# Side-chain swaps in a nanobody designed against a DUF2911 protein

The target is a DUF2911 domain-containing protein from Gemmatimonadota.

Target sequence: MRLPSVVSVLALAATATTLHAQGPMRVAPSGRATTEVELTFVDSAARAAAQPAKIRIDYGQPHLRGRRLGTDSLVPYDKVWRTGANAPTTLTTDVDLVIGGANVPKGSYILQTIPGRTGWKLMIQRNGAQSQAAPSTAFDPAIDVARVDLRQMTLPLAVESLTFWLIPTLQPAGQTGAPRGELRLAWGTIGLATDWSVR

Starting nanobody, numbered sequentially along the chain: QVQLQESGGGLVQPGGSLRLSCAASGLTISGKDMSWYRQAPGKERELVATTFKINGGTQYADSVKGRFTISRDNAKNTVSLQMNSLKPEDTAVYYCNLDNIYSSSGDDYWGQGTQVTVSS

The two are predicted to dock like this:
């Protein structure tokens, strides 16, 4: 019977190489960008007892770089578009939401769109391997949580880089309605919006 | 290692033609958006033409539309720019670029450039 002769505890220390790089910088060609809203309790005791809840969108940020959006260009009409670059665009929410009239329970989701000449749809999909960059426009309840209309506007100045906003709408003083606001995105001269509210 | 290598530049008289080629190595250009940019002395680099992965769609700068044609050959892993009716204003260093918004690392690849000079 052969005994293992030595227990070598090779602690693989992850050496963090400190980067001291110098020199000119540039905007990353398709870096990550984020937008986030914090929600807190009205009651001061509840607020003191808990961290704020968050609604967050994390996305890859492509740039125009002289190109124009259109059906035979950066984003195809009537086909699913990643609505970002590289890793998927994600929505993470600590609270149950209503987005564009659709229920979106707390959790993590993939956001995609279907560009259209007469209107865009926002796709909200379960976060999983099969939900990334799926090419089909058919609704699949195993993947799709919701598909909602986006209000579209033409922007007066082109937005060079894809940008998302979560814009809270403050409630008037003395009112008790659920938190709400707009979800917006823009790229080029295309602006898109829908509503969000806490359920 | 991804590399883009341009070729086909040179000196040509006004009204002449040149064909630029960009050979890619380290990745397959199939499924990628590929572009040509140019930079004249003292000017910012500008987009000349793009070939999109989507149905082979193309875009051109207004200044070259009708004179230049971008094409790709996925089998040879190359992108080309046919430049006809060349003008002195087309004098620049021409760069091949790969910028696929679907790339997972945000990789943005450029060639070293090829000089095009349009002069009598």
């Amino acid at each position: 019977m052969r005994l293992p002769s030595v227990v070598s505890v090779l602690a693989l220390a992850a050496t963090a190489t400190t980067l001291h790089a110098q020199g000119p910088m540039r905007v990353a060609p398709s870096g990550r960008a984020t937008t986030e809203v914090e929600l807190t309790f009205v009651d001061s005791a509840a607020r003191a007892a808990a961290q704020p809840a968050k609604i967050r969108i994390d996305y890859g940020q492509p740039h125009l770089r002289g190109r124009r959006l259109g059906t035979d260009s950066l984003v195809p009409y009537d086909k699913v578009w990643r609505t970002g670059a590289n890793a998927p665009t994600t929505l993470t929410t600590d609270v149950d939401l209503v987005i564009g009239g659709a229920n979106v329970p707390k959790g993590s989701y993939i956001l995609q769109t279907i560009p259209g000449r007469t209107g865009w749809k926002l796709m909200i999909q379960r976060n999983g391997a099969q939900s990334q960059a799926a090419p089909s426009t058919a609704f699949d309840p195993a993947i799709d949580v919701a598909r909602v209309d986006l209000r579209q506007m033409t922007l007066p100045l082109a937005v060079e880089s894809l940008t998302f906003w979560l814009i809270p709408t403050l409630q008037p003083a003395g009112q008790t309605g659920a938190p709400r606001g707009e979800l917006r995105l823009a790229w080029g001269t295309i602006g898109l919006a829908t509503d969000w509210s806490v359920r | 290692q991804v590399q883009l290598q341009e070729s086909g530049g040179g000196l040509v008289q006004p009204g002449g033609s040149l064909r630029l080629s960009c050979a890619a190595s380290g990745l397959t250009i199939s499924g990628k958006d590929m572009s040509w940019y140019r930079q004249a002395p003292g000017k910012e680099r500008e987009l000349v033409a793009t070939t999109f992965k989507i149905n082979g769609g193309t875009q051109y700068a207004d200044s070259v539309k009708g004179r230049f044609t971008i094409s790709r050959d996925n089998a040879k892993n190359t992108v080309s720019l046919q430049m006809n009716s060349l003008k002195p204003e087309d004098t620049a260093v021409y760069y091949c670029n790969l910028d696929n918004i679907y790339s997972s690392s945000g990789d943005d690849y450029w060639g070293q450039g090829t000089q095009v000079t349009v002069s009598s």

All structures and effects of sequence changes described here are computed predictions, not measurements.

## CDR3, CDR2 and the target's arginines

The first variant swaps binder Asp99 to Asn and Asp108 to Thr. Asp99 forms salt bridges with target Arg65 and Arg67, and Asp108 with target Arg26 and Arg65. The predicted effect is strongly negative relative to the parent, meaning the best design so far. No reliable pose emerges, plausibly because neutral side chains cannot balance the clustered arginines.

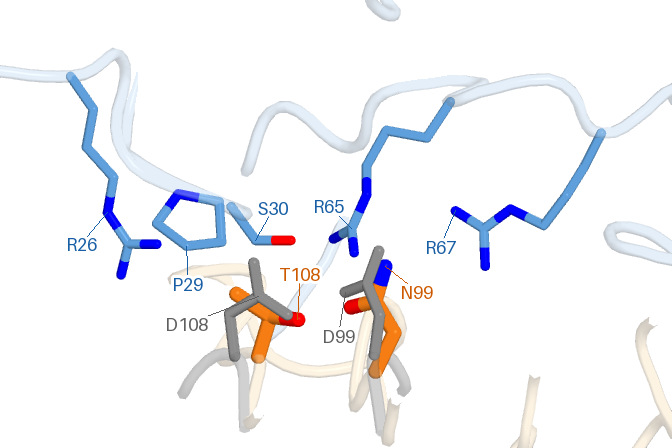
Asp99 to Asn and Asp108 to Thr overlaid on the parent's pose near target Arg26, Arg65 and Arg67, with old side chains gray, new ones orange and target residues blue. In every panel, a dashed line is a polar contact in that particular model; the text counts only contacts that most of the models share.

The next variant changes binder Thr58 to Ala and Ser105 to Phe. Thr58 has no consistent partner, and Ser105 only grazes target Asn86. The pair is predicted to weaken binding. The nanobody's placement becomes uncertain, which such sparse contacts do not explain.

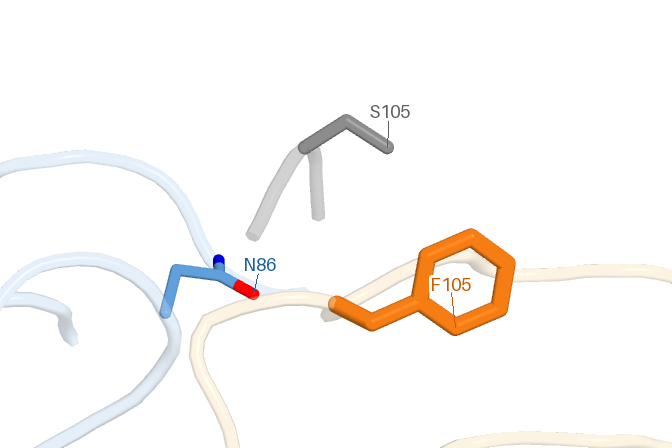
Ser105 to Phe overlaid on the parent's pose beside target Asn86.

Binder Gly106, whose backbone hydrogen-bonds to target Asn86, becomes Gln, while the arginine-bridging Asp108 becomes Gly. Predicted binding is much weaker, with no dependable pose. Lost charge and altered loop flexibility could both contribute.

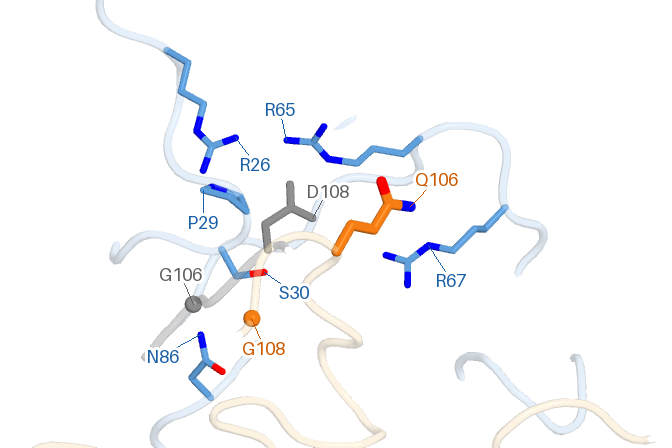
Gly106 to Gln and Asp108 to Gly near target Arg26, Arg65 and Asn86.

Swapping binder Phe52 to Trp and Asp99 to Met alters a ring lying against target Arg67, Ser73 and Leu74, along with the acid paired with Arg65 and Arg67. The predicted effect is strongly negative, and the complex is poorly defined. Methionine cannot form salt bridges, and the larger ring may fit badly.

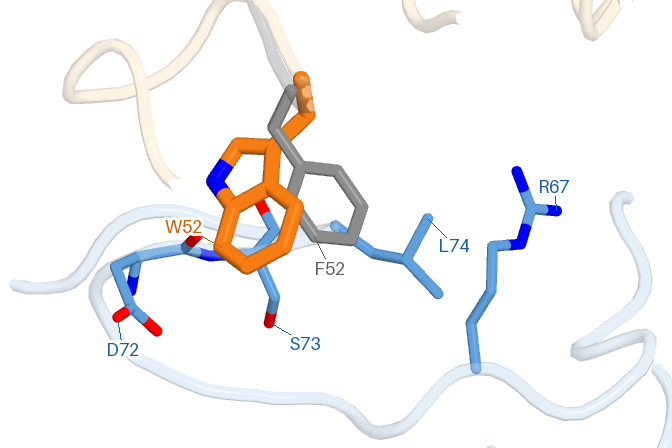
Phe52 to Trp overlaid on the parent's pose among target Arg67, Ser73 and Leu74.

Another variant combines binder Gln59 to Asp with Ile101 to Leu. Gln59 rests on target Arg68 and hydrogen-bonds to its backbone, while Ile101 touches target Pro62 and Trp187. These swaps are predicted to weaken binding greatly, leaving no trustworthy pose. Aspartate may be too short for the backbone bond, or leucine's branching may suit the site less well.

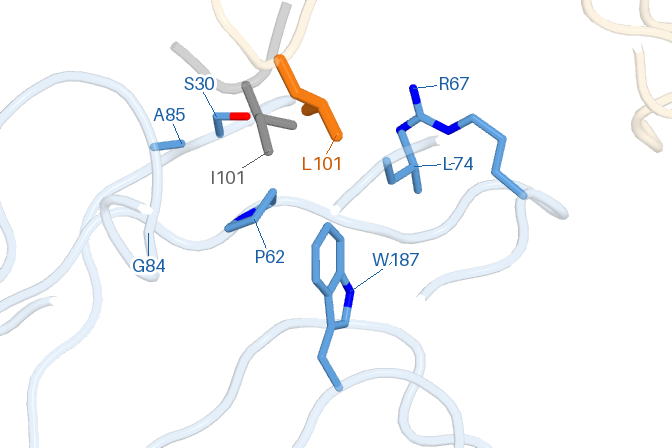
Ile101 to Leu near target Pro62, Leu74 and Trp187.

Binder Asp99 to Gln, paired with Ser105 to Thr, changes the partner of target Arg65 and Arg67 and a glancing contact with Asn86. A large negative effect is predicted, and the binding geometry is unresolved. As with Asn and Met, the missing charge at position 99 is a likely cause, although none of these swaps occurs alone.

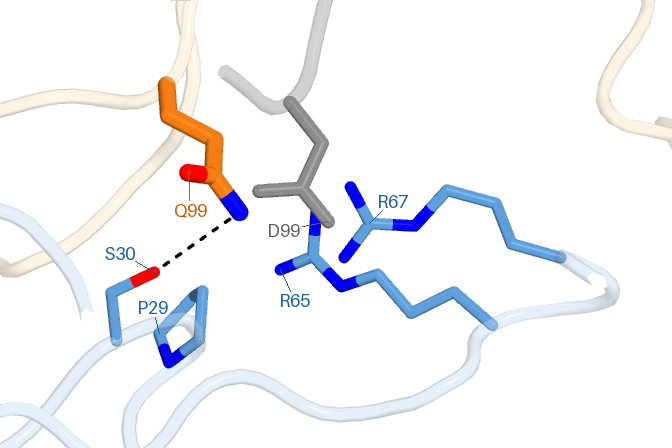
Asp99 to Gln beside target Arg65 and Arg67.

## CDR3 from its tip to its base

Binder Tyr102 to Phe and Ser103 to Asp come next. Tyr102 leans on target Trp81, and Ser103 shares a backbone hydrogen bond with target Asn86. The predicted effect is positive, and this variant becomes the parent.

Phe102 nestles among target Pro62, Leu74, Trp81 and Trp187 and takes over the backbone bond to Asn86, while Asp103 forms a salt bridge with target Arg82. The binder backbone also gains a bond from Ile101 to target Ser30 and loses the one from Gly106 to Asn86. Removing the hydroxyl may let the ring settle into a hydrophobic pocket, but the new charge pair could matter as much.

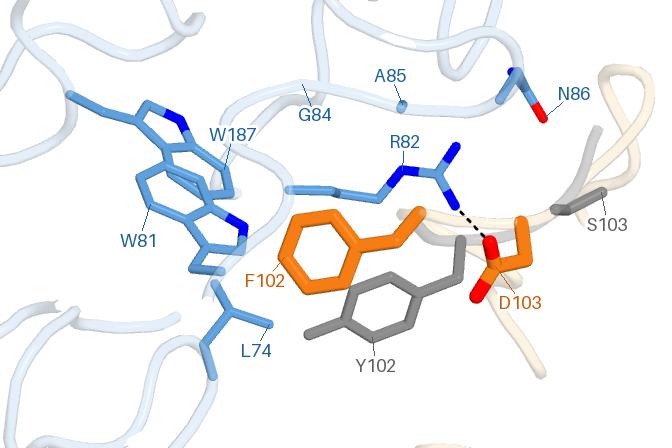
Tyr102 to Phe and Ser103 to Asp with target Trp81, Arg82, Asn86 and Trp187.

Two binder acids are then lengthened, Asp99 to Glu and Asp107 to Glu. The former pairs with target Arg65 and Arg67, and the latter has no stable contact. Binding is predicted to weaken sharply, and no clear pose results. Charge is preserved, so geometry at either position may be responsible.

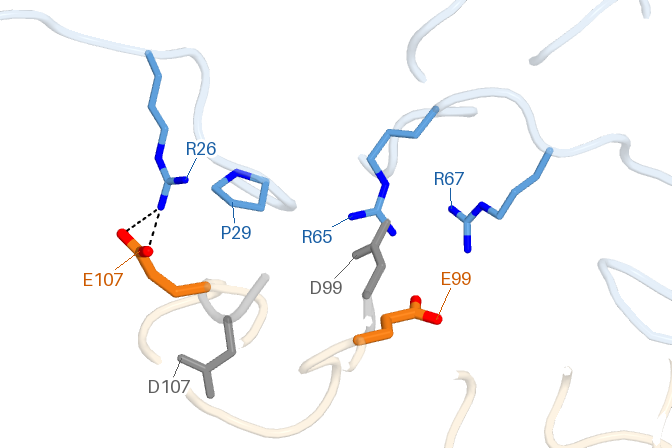
Asp99 to Glu and Asp107 to Glu near target Arg26, Arg65 and Arg67.

Binder Gly106 to Asp and Asp108 to Tyr move an acid along the loop. Gly106 now skims target Arg26 and Pro29, while Asp108 bridges Arg26 and Arg65. The predicted effect is negative. Tyr108 lies against target Arg26 and Pro29 without salt bridges, and Asp106 finds no steady partner. Binder contacts with target Ser30, Pro62 and Asn86 are also lost. The relocated acid apparently cannot substitute for Asp108.

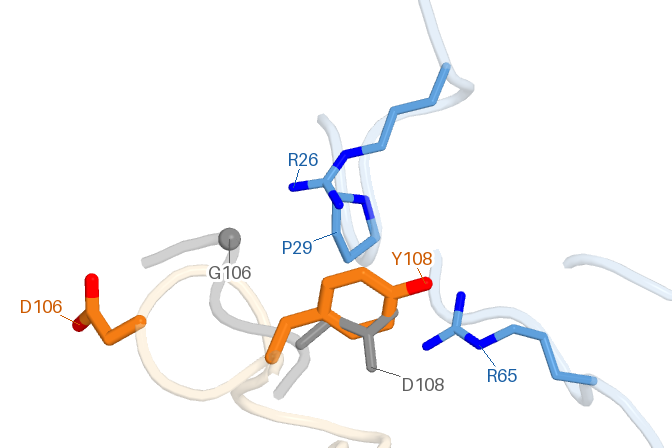
Gly106 to Asp and Asp108 to Tyr near target Arg26, Pro29 and Arg65.

## CDR2 and the center of the interface

In binder CDR2, Thr50 to Val accompanies Ile54 to Leu. Thr50 brushes target Arg67, and Ile54 rests on target Pro76. The pair is predicted to strengthen binding greatly, and both swaps are carried forward.

Val50 still only brushes Arg67, whereas Leu54 keeps Pro76 and adds packing and a backbone hydrogen bond with target Ser73. Further hydrogen bonds link binder Asn55, Gly57 and Asn97 to target Asp72, Ser73 and Arg65, respectively. CDR2 seems to sit more snugly against the target loop, though neither swap can be credited alone.

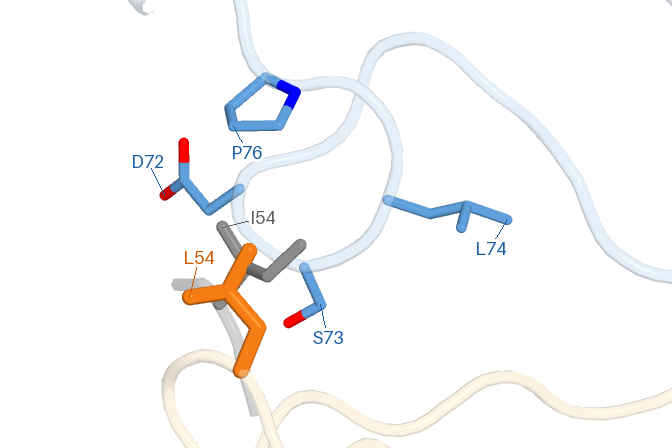
Ile54 to Leu beside target Asp72, Ser73 and Pro76.

The following variant swaps binder Gly57 to Ile and Ile101 to Gly. Their backbones bond to target Ser30 (Ile101) and Ser73 (Gly57), and Ile101 also contacts target Arg67, Leu74 and Trp187. The predicted effect is strongly negative. Ile57 touches target Asp72, Gly101 makes no lasting contact, and the hydrogen bonds from binder Leu54, Asn55 and Asn97 disappear. Added bulk may displace CDR2 while glycine leaves a central gap.

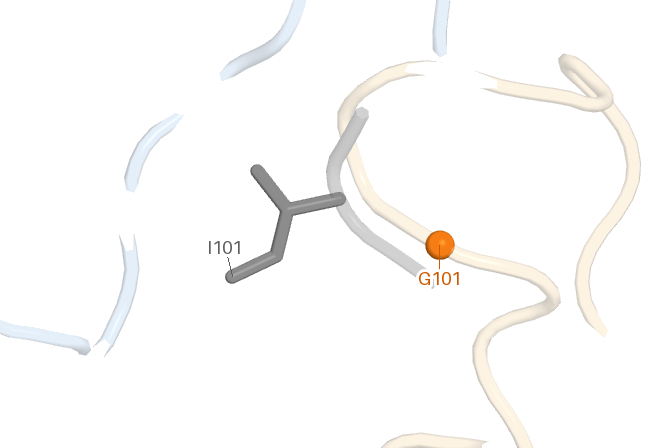
Ile101 to Gly with the parent overlaid on the new pose, where no target residue is near enough to draw.

Binder Phe52 to Tyr and Asp99 to Ser revisit the ring against target Arg67, Ser73 and Leu74 and the acid engaging Arg65 and Arg67. Predicted binding falls steeply, and the nanobody cannot be placed reliably. Charge loss is again a plausible cause, so the added ring hydroxyl cannot be judged separately.

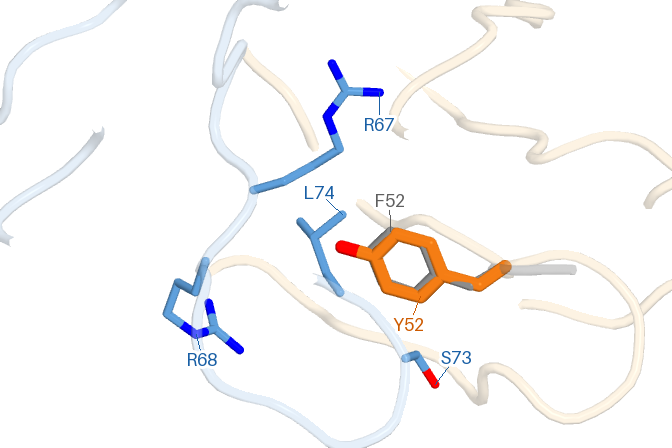
Phe52 to Tyr overlaid on the parent's pose near target Arg67, Ser73 and Leu74.

Binder Gly56 to Leu enlarges a residue at the fringe of target Ser73, while Ile101 to Val trims the side chain meeting target Arg67, Leu74 and Trp187. The predicted effect is large and negative, with no settled pose. The CDR2 turn may need glycine's flexibility, or valine may underfill the central site.

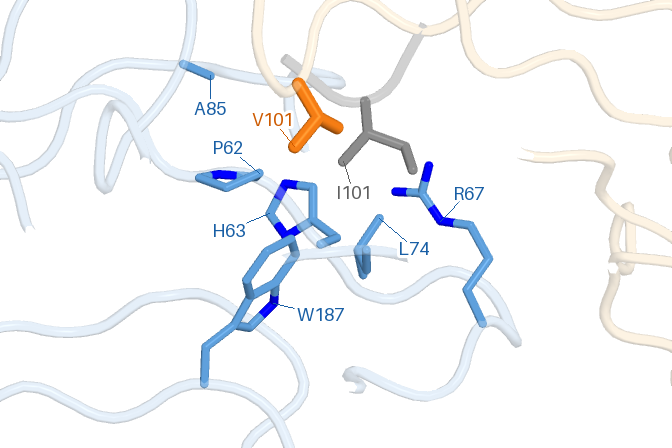
Ile101 to Val among target Arg67, Leu74 and Trp187.

## CDR1 and the CDR3 loop

Binder Ser105 to Leu is combined with Asp108 to Glu. Ser105 grazes target Asn86, and Asp108 sits on target Pro29 while bridging Arg26 and Arg65. The variant is predicted to weaken binding substantially. Leu105 remains marginal, and Glu108 keeps both salt bridges but leaves Pro29. Binder Tyr37 and Asn97 lose their bonds to target Arg65, and Asp103 loses target Arg82. Accommodating the longer side chains may shift the surrounding interface.

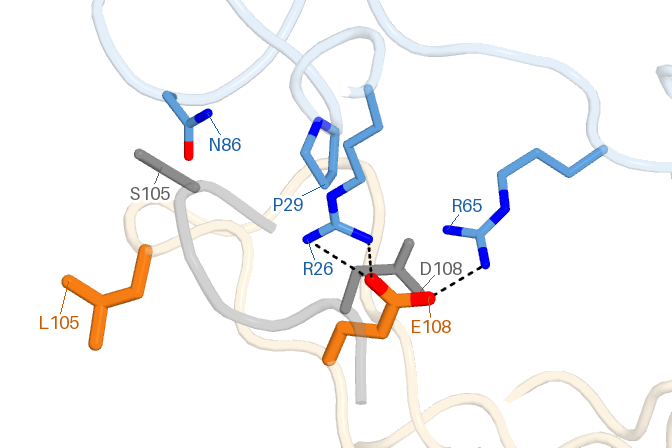
Ser105 to Leu and Asp108 to Glu with target Arg26, Pro29, Arg65 and Asn86.

Binder Lys32 to Tyr is combined with Asp99 to Glu. Lys32, in CDR1, has no regular contact, while Asp99 pairs with target Arg65 and Arg67. The predicted effect is positive, making this the new parent.

Glu99 keeps both salt bridges, and Tyr32 has no steady partner either. Binder Val50 now packs against target Arg67 and Asp107 pairs with target Arg26, although Asn97 loses target Arg65 and Ile101 loses target Leu74. Glutamate can evidently fit at position 99, so its earlier poor result may reflect the accompanying Asp107 swap or the different parent. The contacts do not reveal which swap drives the gain.

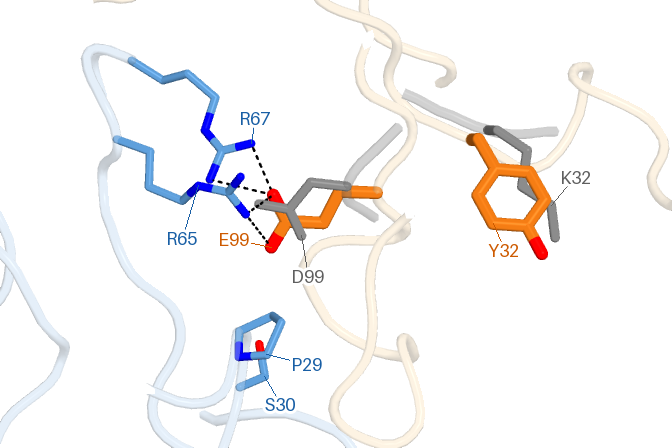
Lys32 to Tyr and Asp99 to Glu, with target Arg65 and Arg67.

Binder Phe102 to Met and Ser105 to Pro alter the ring among target Pro62, Leu74, Trp81 and Trp187 and a serine whose backbone now bonds to Asn86. The swaps are predicted to weaken binding. Met102 retains the tryptophans but loses Pro62 and Leu74, and neither new residue bonds to Asn86, though binder Gly106 does. The Asp103 salt bridge and Val50 packing also vanish from the binder. A flexible chain probably fills the pocket less well than a ring, and proline may distort the loop.

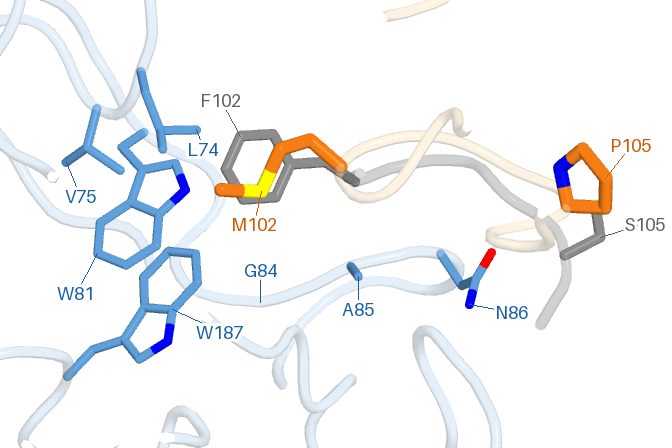
Phe102 to Met and Ser105 to Pro near target Leu74, Trp81, Asn86 and Trp187.

## The whole interface

The best design carries Lys32 to Tyr, Thr50 to Val, Ile54 to Leu, Asp99 to Glu, Tyr102 to Phe and Ser103 to Asp. It has a confidently modelled interface and is predicted to bind much more strongly than the start.

Final sequence: QVQLQESGGGLVQPGGSLRLSCAASGLTISGYDMSWYRQAPGKERELVAVTFKLNGGTQYADSVKGRFTISRDNAKNTVSLQMNSLKPEDTAVYYCNLENIFDSSGDDYWGQGTQVTVSS

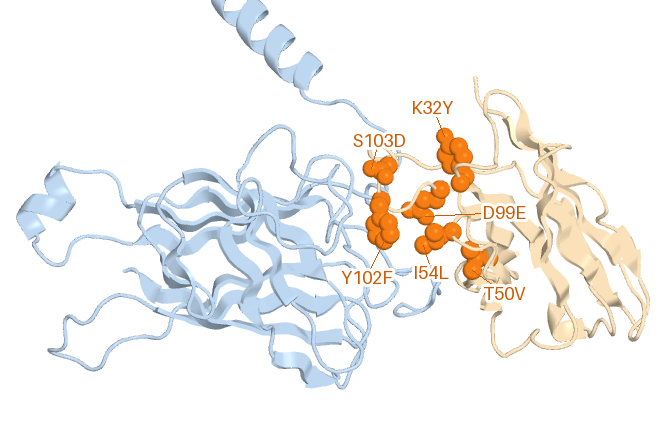
The final complex, with the target pale blue, the binder pale orange and side chains that differ from the start as orange spheres.

The predictions favor a binder that meets this target's arginines with well-placed acids: Glu or Asp at 99 for Arg65 and Arg67, Asp108 for Arg26 and Arg65, Asp103 for Arg82 and Asp107 for Arg26. They also favor closely fitted hydrophobic side chains, with binder Phe102 in the pocket lined by target Trp81 and Trp187, and binder Val50, Phe52 and Ile101 around target Arg67. In CDR2, the preferred arrangement sets Leu54 against target Ser73 and Pro76, keeps glycines at 56 and 57, and retains Gln59 for the backbone of target Arg68.

Because the swaps come in pairs, these individual preferences remain inferences. The predictions argue against neutralizing binder position 99, replacing Asp108 even with Glu, shrinking or reshaping Ile101, removing the ring at 102, or crowding the CDR2 turn.